Student: The target is mitochondrial ATP synthase subunit s from Polyneoptera: MNIPRITYYSRRHFWAWLNIVWNRVDNDRIQEVGPDLACAEWLMRNGALVKWAGKADYLKDYDSLKEGEGKGGYYIEEIDATEASIMHVGFPHFHGCKHIKKIKLQRCSNVEDKALKSLEILKNSLQHLQVISCGNVTDKGVKSLTTLVNLETLLLYDLPEVKCCKDCALILQESLPKCQVDYRVTEHPHKRYHSTADCPQDTPEKKTNIRE

The starting design is a 94-residue minibinder: MSEEEKEDKKQLRKQARRVLRGAKFTILSLEELEEIVKKLEKMPDDSIFSIVKRFFKELVEVTKTAKDKEEIREKRQKAYEKALRRLDELEEEE

Predicted structure:
Amino acid sequence: MNIPRITYYSRRHFWAWLNIVWNRVDNDRIQEVGPDLACAEWLMRNGALVKWAGKADYLKDYDSLKEGEGKGGYYIEEIDATEASIMHVGFPHFHGCKHIKKIKLQRCSNVEDKALKSLEILKNSLQHLQVISCGNVTDKGVKSLTTLVNLETLLLYDLPEVKCCKDCALILQESLPKCQVDYRVTEHPHKRYHSTADCPQDTPEKKTNIRE
Amino acid sequence: MSEEEKEDKKQLRKQARRVLRGAKFTILSLEELEEIVKKLEKMPDDSIFSIVKRFFKELVEVTKTAKDKEEIREKRQKAYEKALRRLDELEEEE
């Protein structure tokens, strides 16, 4: 029994269900406006910013997309998804987007391992990727990035659920030898002597109120 | 209000803003909108859920009465702005 607990649990499921709805792929819309405009609509309704190829500035709001409706030649080149609510359910929107070169995923609470694996859709175009402060990304998601063979830069930072960052960094560098892999693993940027201490898995995790 | 309750309210407001933004830019069928309203009617009425529920009820009315997709988009934008203002007013009452 516990009617308040059941109500609280139902509330969380309702929000999760709505997030799925906001992310779902609309194939009729893709056929109507093409893959790049449909993808931009999905990204921007979920709080991401999009930059067209050949343009200097990110689009500031969703209404700016209407200028591209019915016109060809608009291709997404860069995505800033800082604090966006995108999730893996929506990543199939990337199918058919052939010009996406740069993606920043910062503080995307709904991005997890399946979402990172889905970035392989963009393996032929994606050159720059940042994954920062995405609390649900684990070692598995990071390791899935090895398929992105055209990456030139990869920044990984503040990923609290990645247990062995050193292992992940080695696998990424081995699989992507031309990529500049920058894995920043500490909240204290001046830590040294502790390559093993940079990986949470290297030490027992029982920290029982350590204040230092 | 406790510090834990303040943080819970802050997170709930953030979630409400995400939901409103998504609804503004996603074409939901009348059936989907009515299902959302039914689910919201089962939840505790607090100030944040009341704003979200009122917003979706307005979308149901817009979908029933609008002449075309352009009118739907226009009226959804106005409903979104109204709901956001209500959320902003609640935040300022802190």

Where do they meet?

Tutor: Mainly along a target helix bearing Phe14, Trp15, Trp17, Leu18 and Trp22, with Arg11 at one end, and at a second patch around target Arg45 and Tyr62. All structures and binding outcomes here are computer predictions, not measurements. Each variant is compared with the incumbent, the best design so far.

Student: What does Q15H do, in the binder's first helix?

Tutor: Computed binding is about unchanged, so the starting design stays. Histidine lies against target Trp15 as glutamine does, and its ring seems to add little.

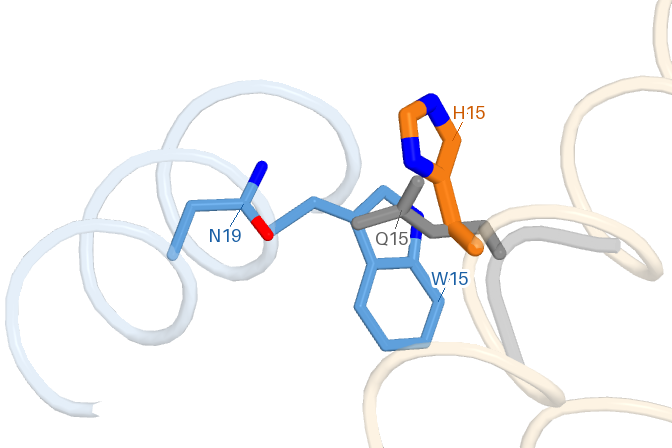
Q15H near target Trp15 and Asn19, with the old side chain gray, the new one orange and target residues blue. Here and below, any dashes link polar atoms that lie close in one sampled model; the text counts only contacts that most of the models share.

Student: And Q15S with A23L, in the same helix?

Tutor: The pair is predicted to diminish binding sharply. Binder Gln15 and Ala23 rest on target Trp15 and Trp22, respectively, but the variant has no reliable pose, so neither substitution can be singled out.

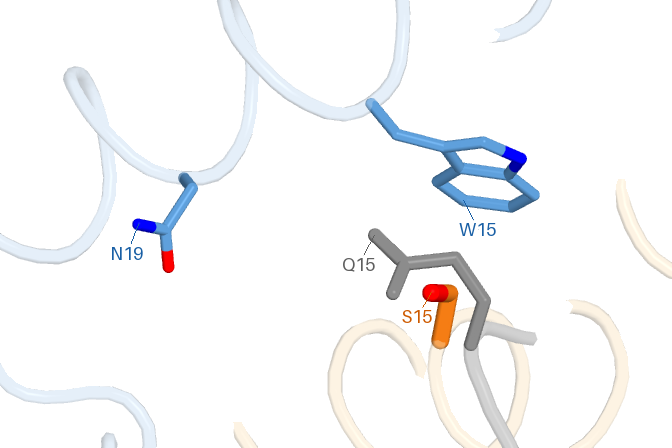
Q15S with target Trp15 and Asn19.

Student: What about A23Y, with I27V in the following loop?

Tutor: The predicted effect is neutral, and neither is kept. Tyrosine gives up alanine's contact with target Trp22, position 27 makes no steady contact either way, and binder Phe25 gains target Met44. Loss and gain may cancel.

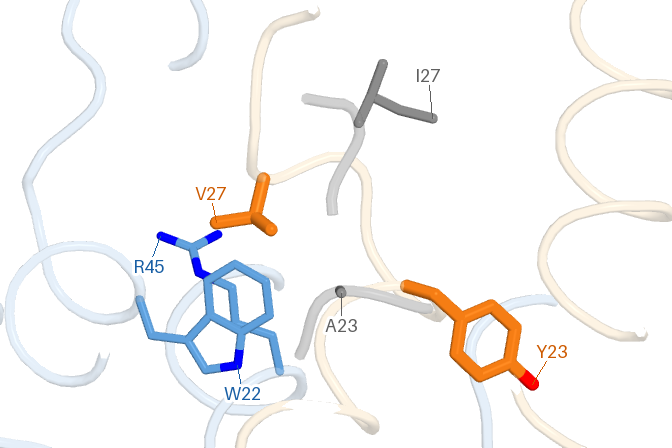
I27V and A23Y near target Trp22 and Arg45, with the old binder laid onto the new pose.

Student: How does K24L fare, late in the first helix?

Tutor: Computed binding goes up greatly, making this the incumbent. Lysine has no steady partner, and leucine only grazes target Tyr62. Binder Phe25 gains target Asp61, while binder Thr26 leaves target Trp22. These contacts hardly explain so large a gain; leucine may help position its neighbor Phe25.

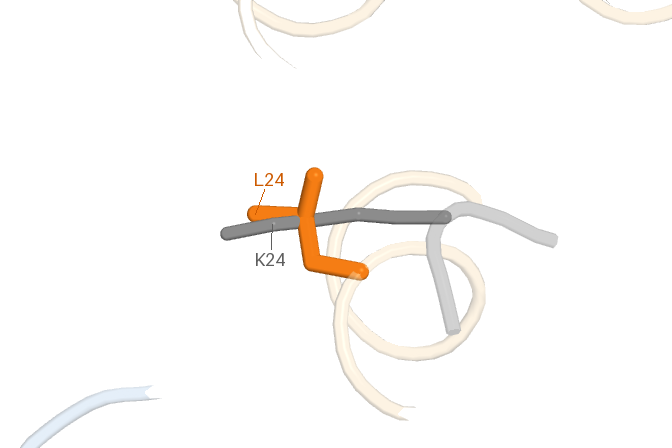
K24L, with no target residue close enough to be drawn.

Student: What about V19I with I36A, in the first and second helices?

Tutor: The predicted effect is strongly negative. Ile19 keeps valine's contacts with target Trp15 and Leu18, but Ala36 holds only target Trp17, losing Leu18. Binder Leu12, Phe25 and Phe56 also lose contacts. Alanine may leave a hydrophobic gap, though the substitutions are not separated.

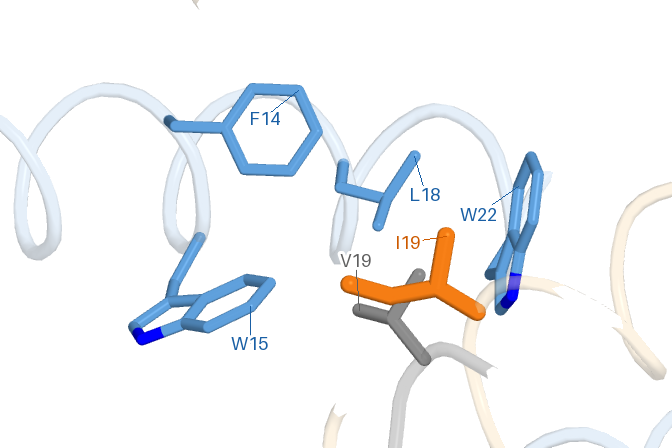
V19I with target Phe14, Trp15, Leu18 and Trp22.

Student: And F25V, at the end of the first helix?

Tutor: Computed binding goes down steeply. Phenylalanine spans target Met44, Arg45, Asp61 and Tyr62. Valine retains only Arg45 and Tyr62, and a new backbone hydrogen bond to Tyr62 apparently cannot replace the ring's broad surface.

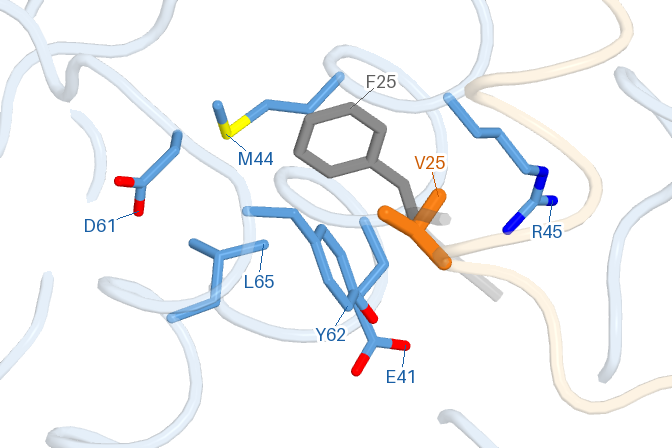
F25V with target Glu41, Met44, Arg45, Asp61, Tyr62 and Leu65.

Student: What of F56Y and E70K, in the third and fourth helices?

Tutor: Together they are predicted to diminish binding greatly. Phe56 sits against target Trp22, whereas tyrosine scarcely reaches it, and position 70 has no steady partner before or after. Binder Lys14 gains a salt bridge to target Glu83, but binder Phe25 loses target Asp61. The hydroxyl may suit this nonpolar spot poorly, though Lys70 could contribute.

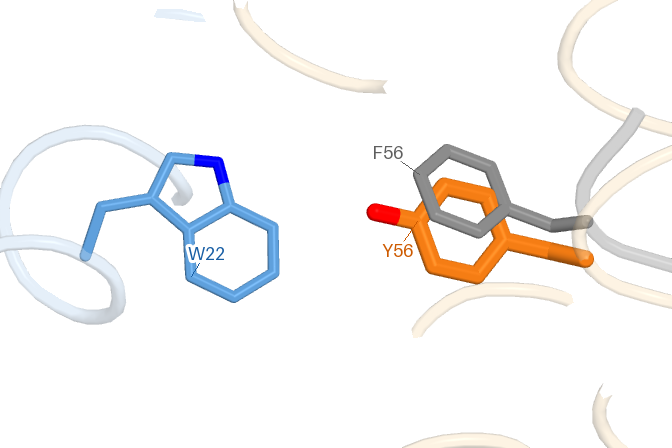
F56Y with target Trp22.

Student: And R73Y, in the fourth helix?

Tutor: Computed binding holds level, so arginine stays. It sits near the like charges of target Arg29 and Lys66, while tyrosine packs against target Tyr62 and Lys66. That looks favorable, so the contacts leave the result unexplained.

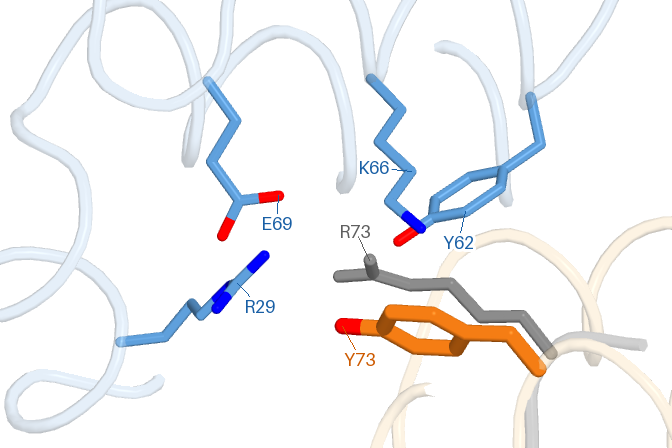
R73Y with target Arg29, Tyr62, Lys66 and Glu69.

Student: What does L28I do, in the loop after the first helix?

Tutor: It has a large negative predicted effect. Both isomers touch target Trp22, but binder Phe25 loses target Arg45 and Asp61. Branching nearer the backbone may shift the loop and displace that ring.

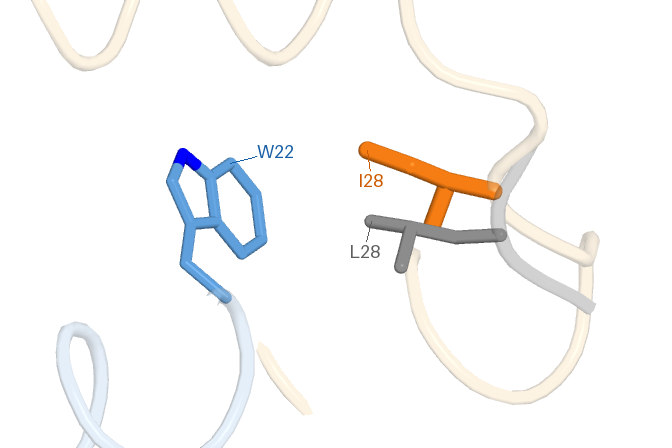
L28I with target Trp22.

Student: What about Q15H combined with T26I, in that loop?

Tutor: The pair is predicted to boost binding, and both join Leu24 in the incumbent. His15 stays on target Trp15 without glutamine's hydrogen bond, and Ile26, like threonine, lies against target Arg45. Binder Val19 gains target Trp22, and binder Arg21 hydrogen-bonds to the backbone of target Lys60. Isoleucine may better suit arginine's hydrocarbon stem. Q15H alone is neutral, but in an earlier background, so the credit remains uncertain.

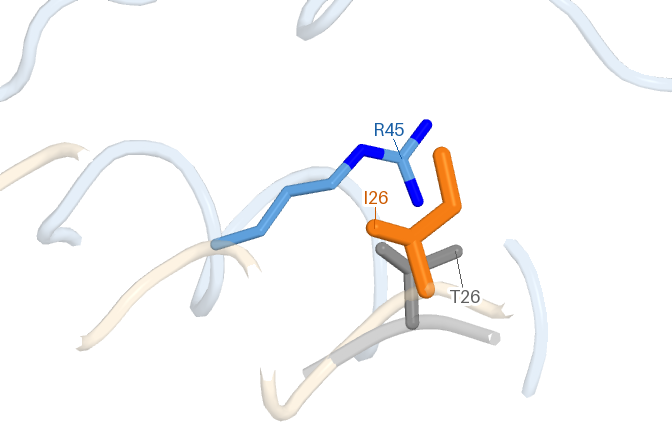
T26I with target Arg45.

Student: And I36W, in the second helix?

Tutor: Computed binding goes far down. Isoleucine fits against target Trp17 and Leu18, while tryptophan yields no dependable pose. Its double ring is probably too bulky here.

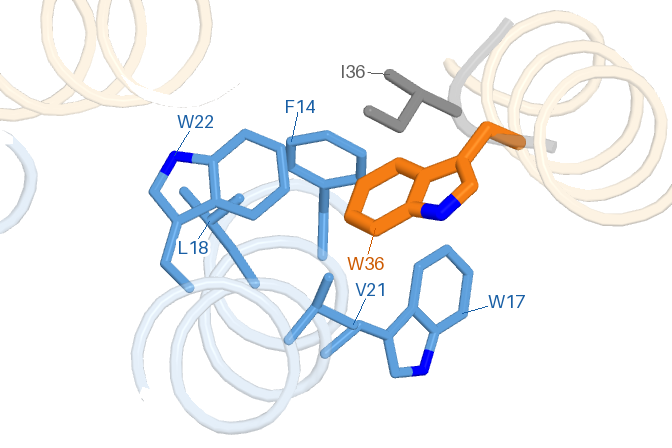
I36W with target Phe14, Trp17, Leu18, Val21 and Trp22.

Student: How about F25M, with E35H in the second helix?

Tutor: The predicted effect is heavily negative. Methionine keeps target Arg45 and Tyr62 and adds Glu41, but loses Met44, Asp61 and Leu65. His35 touches target Trp17 as glutamate does. Salt bridges from binder Lys69 and Glu70 also vanish. Losing the ring is a plausible cause, given F25V, though His35 may share responsibility.

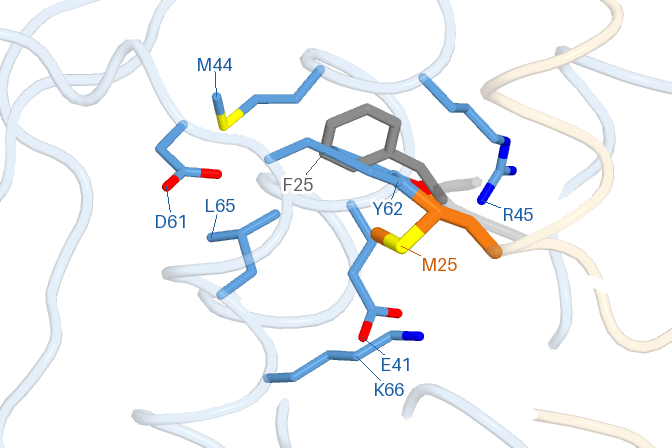
F25M with target Glu41, Met44, Arg45, Asp61, Tyr62, Leu65 and Lys66.

Student: What happens with K39I, further along the second helix?

Tutor: It is predicted to diminish binding markedly. Both residues touch target Phe14 and Trp17, but binder Arg21, Phe25 and Glu35 each lose a contact. Lysine's long, flexible, positively tipped chain may suit these aromatic rings better.

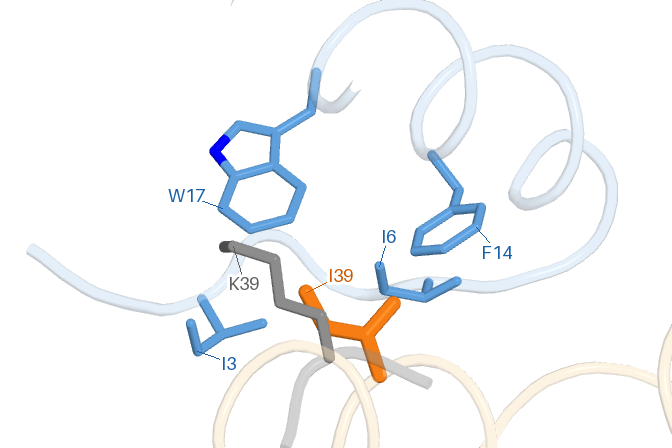
K39I with target Ile3, Ile6, Phe14 and Trp17.

Student: And A16N, in the first helix?

Tutor: Computed binding goes down drastically. Alanine just brushes target Trp15, and with asparagine no pose is trustworthy. A larger polar group may crowd that ring or weaken the binder's helix.

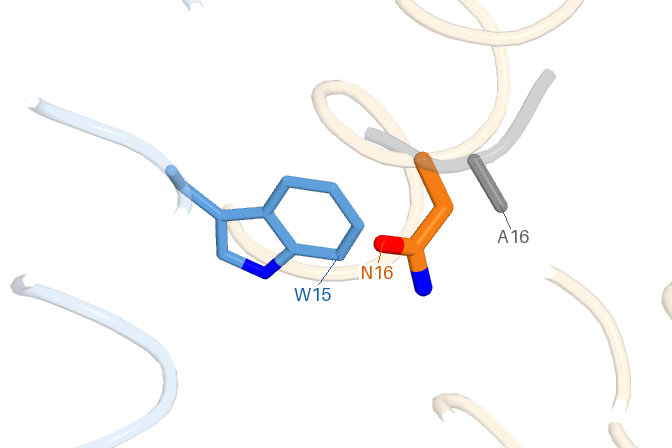
A16N with target Trp15.

Student: What about L12D, a turn earlier?

Tutor: The predicted effect is positive, and Asp12 enters the incumbent. Leucine simply leans on target Trp15; aspartate hydrogen-bonds to it and forms a salt bridge with target Arg11. Binder Arg73 also pairs with target Glu69. Aspartate's matched polar partners probably outweigh the lost packing.

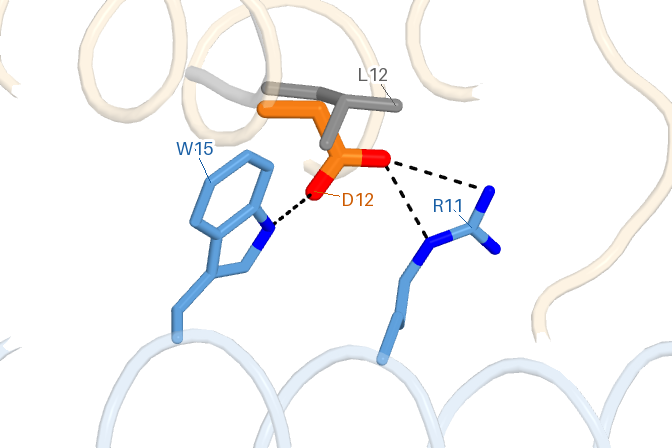
L12D with target Arg11 and Trp15.

Student: And D8E, another turn back?

Tutor: Computed binding barely moves, so aspartate stays. Both acids rest against target Tyr8, and the extra length finds no new partner.

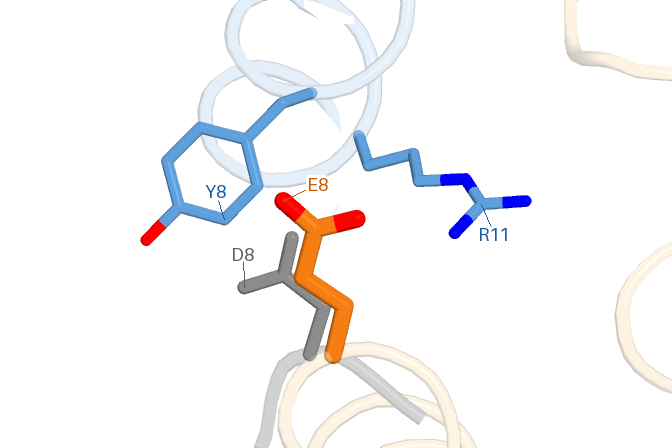
D8E with target Tyr8 and Arg11.

Student: Which design is best overall?

Tutor: The one carrying L12D, Q15H, K24L and T26I. It has a confidently modelled interface and far better predicted binding than the start.

Its sequence is: MSEEEKEDKKQDRKHARRVLRGALFIILSLEELEEIVKKLEKMPDDSIFSIVKRFFKELVEVTKTAKDKEEIREKRQKAYEKALRRLDELEEEE

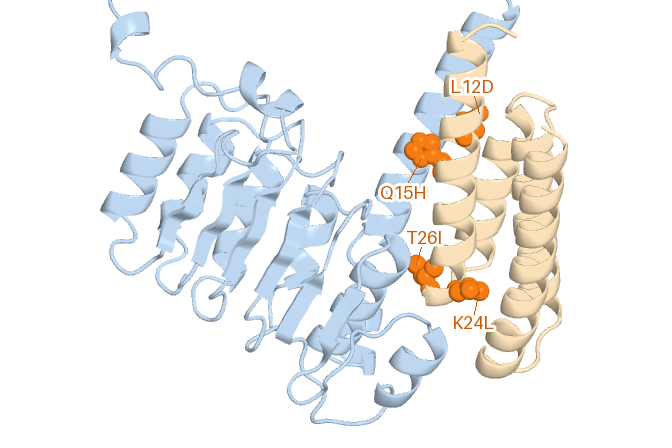
The final complex, with the target pale blue, the binder pale orange and side chains that differ from the start as orange spheres.

Student: So what does this target want from a binder?

Tutor: The predictions favor closely fitted hydrophobic side chains along the target's aromatic helix: binder Val19, Leu28 and Phe56 against target Trp22, and Ile36 against target Trp17 and Leu18. At the second patch they favor the broad ring of binder Phe25, spanning target Met44, Arg45, Asp61, Tyr62 and Leu65, flanked by Leu24 and, less certainly, Ile26. Charge suits binder positions with matching partners: Asp12 beside target Arg11 and Trp15, and Lys39 beside target Phe14 and Trp17.

In the binder, they disfavor valine at 25, tryptophan at 36, asparagine at 16, and isoleucine at 28 or 39. Met25, Ala36 and Tyr56 are suspect too, though seen only in pairs. Even a conservative substitution can be costly in these models, particularly when Phe25 loses part of its footing.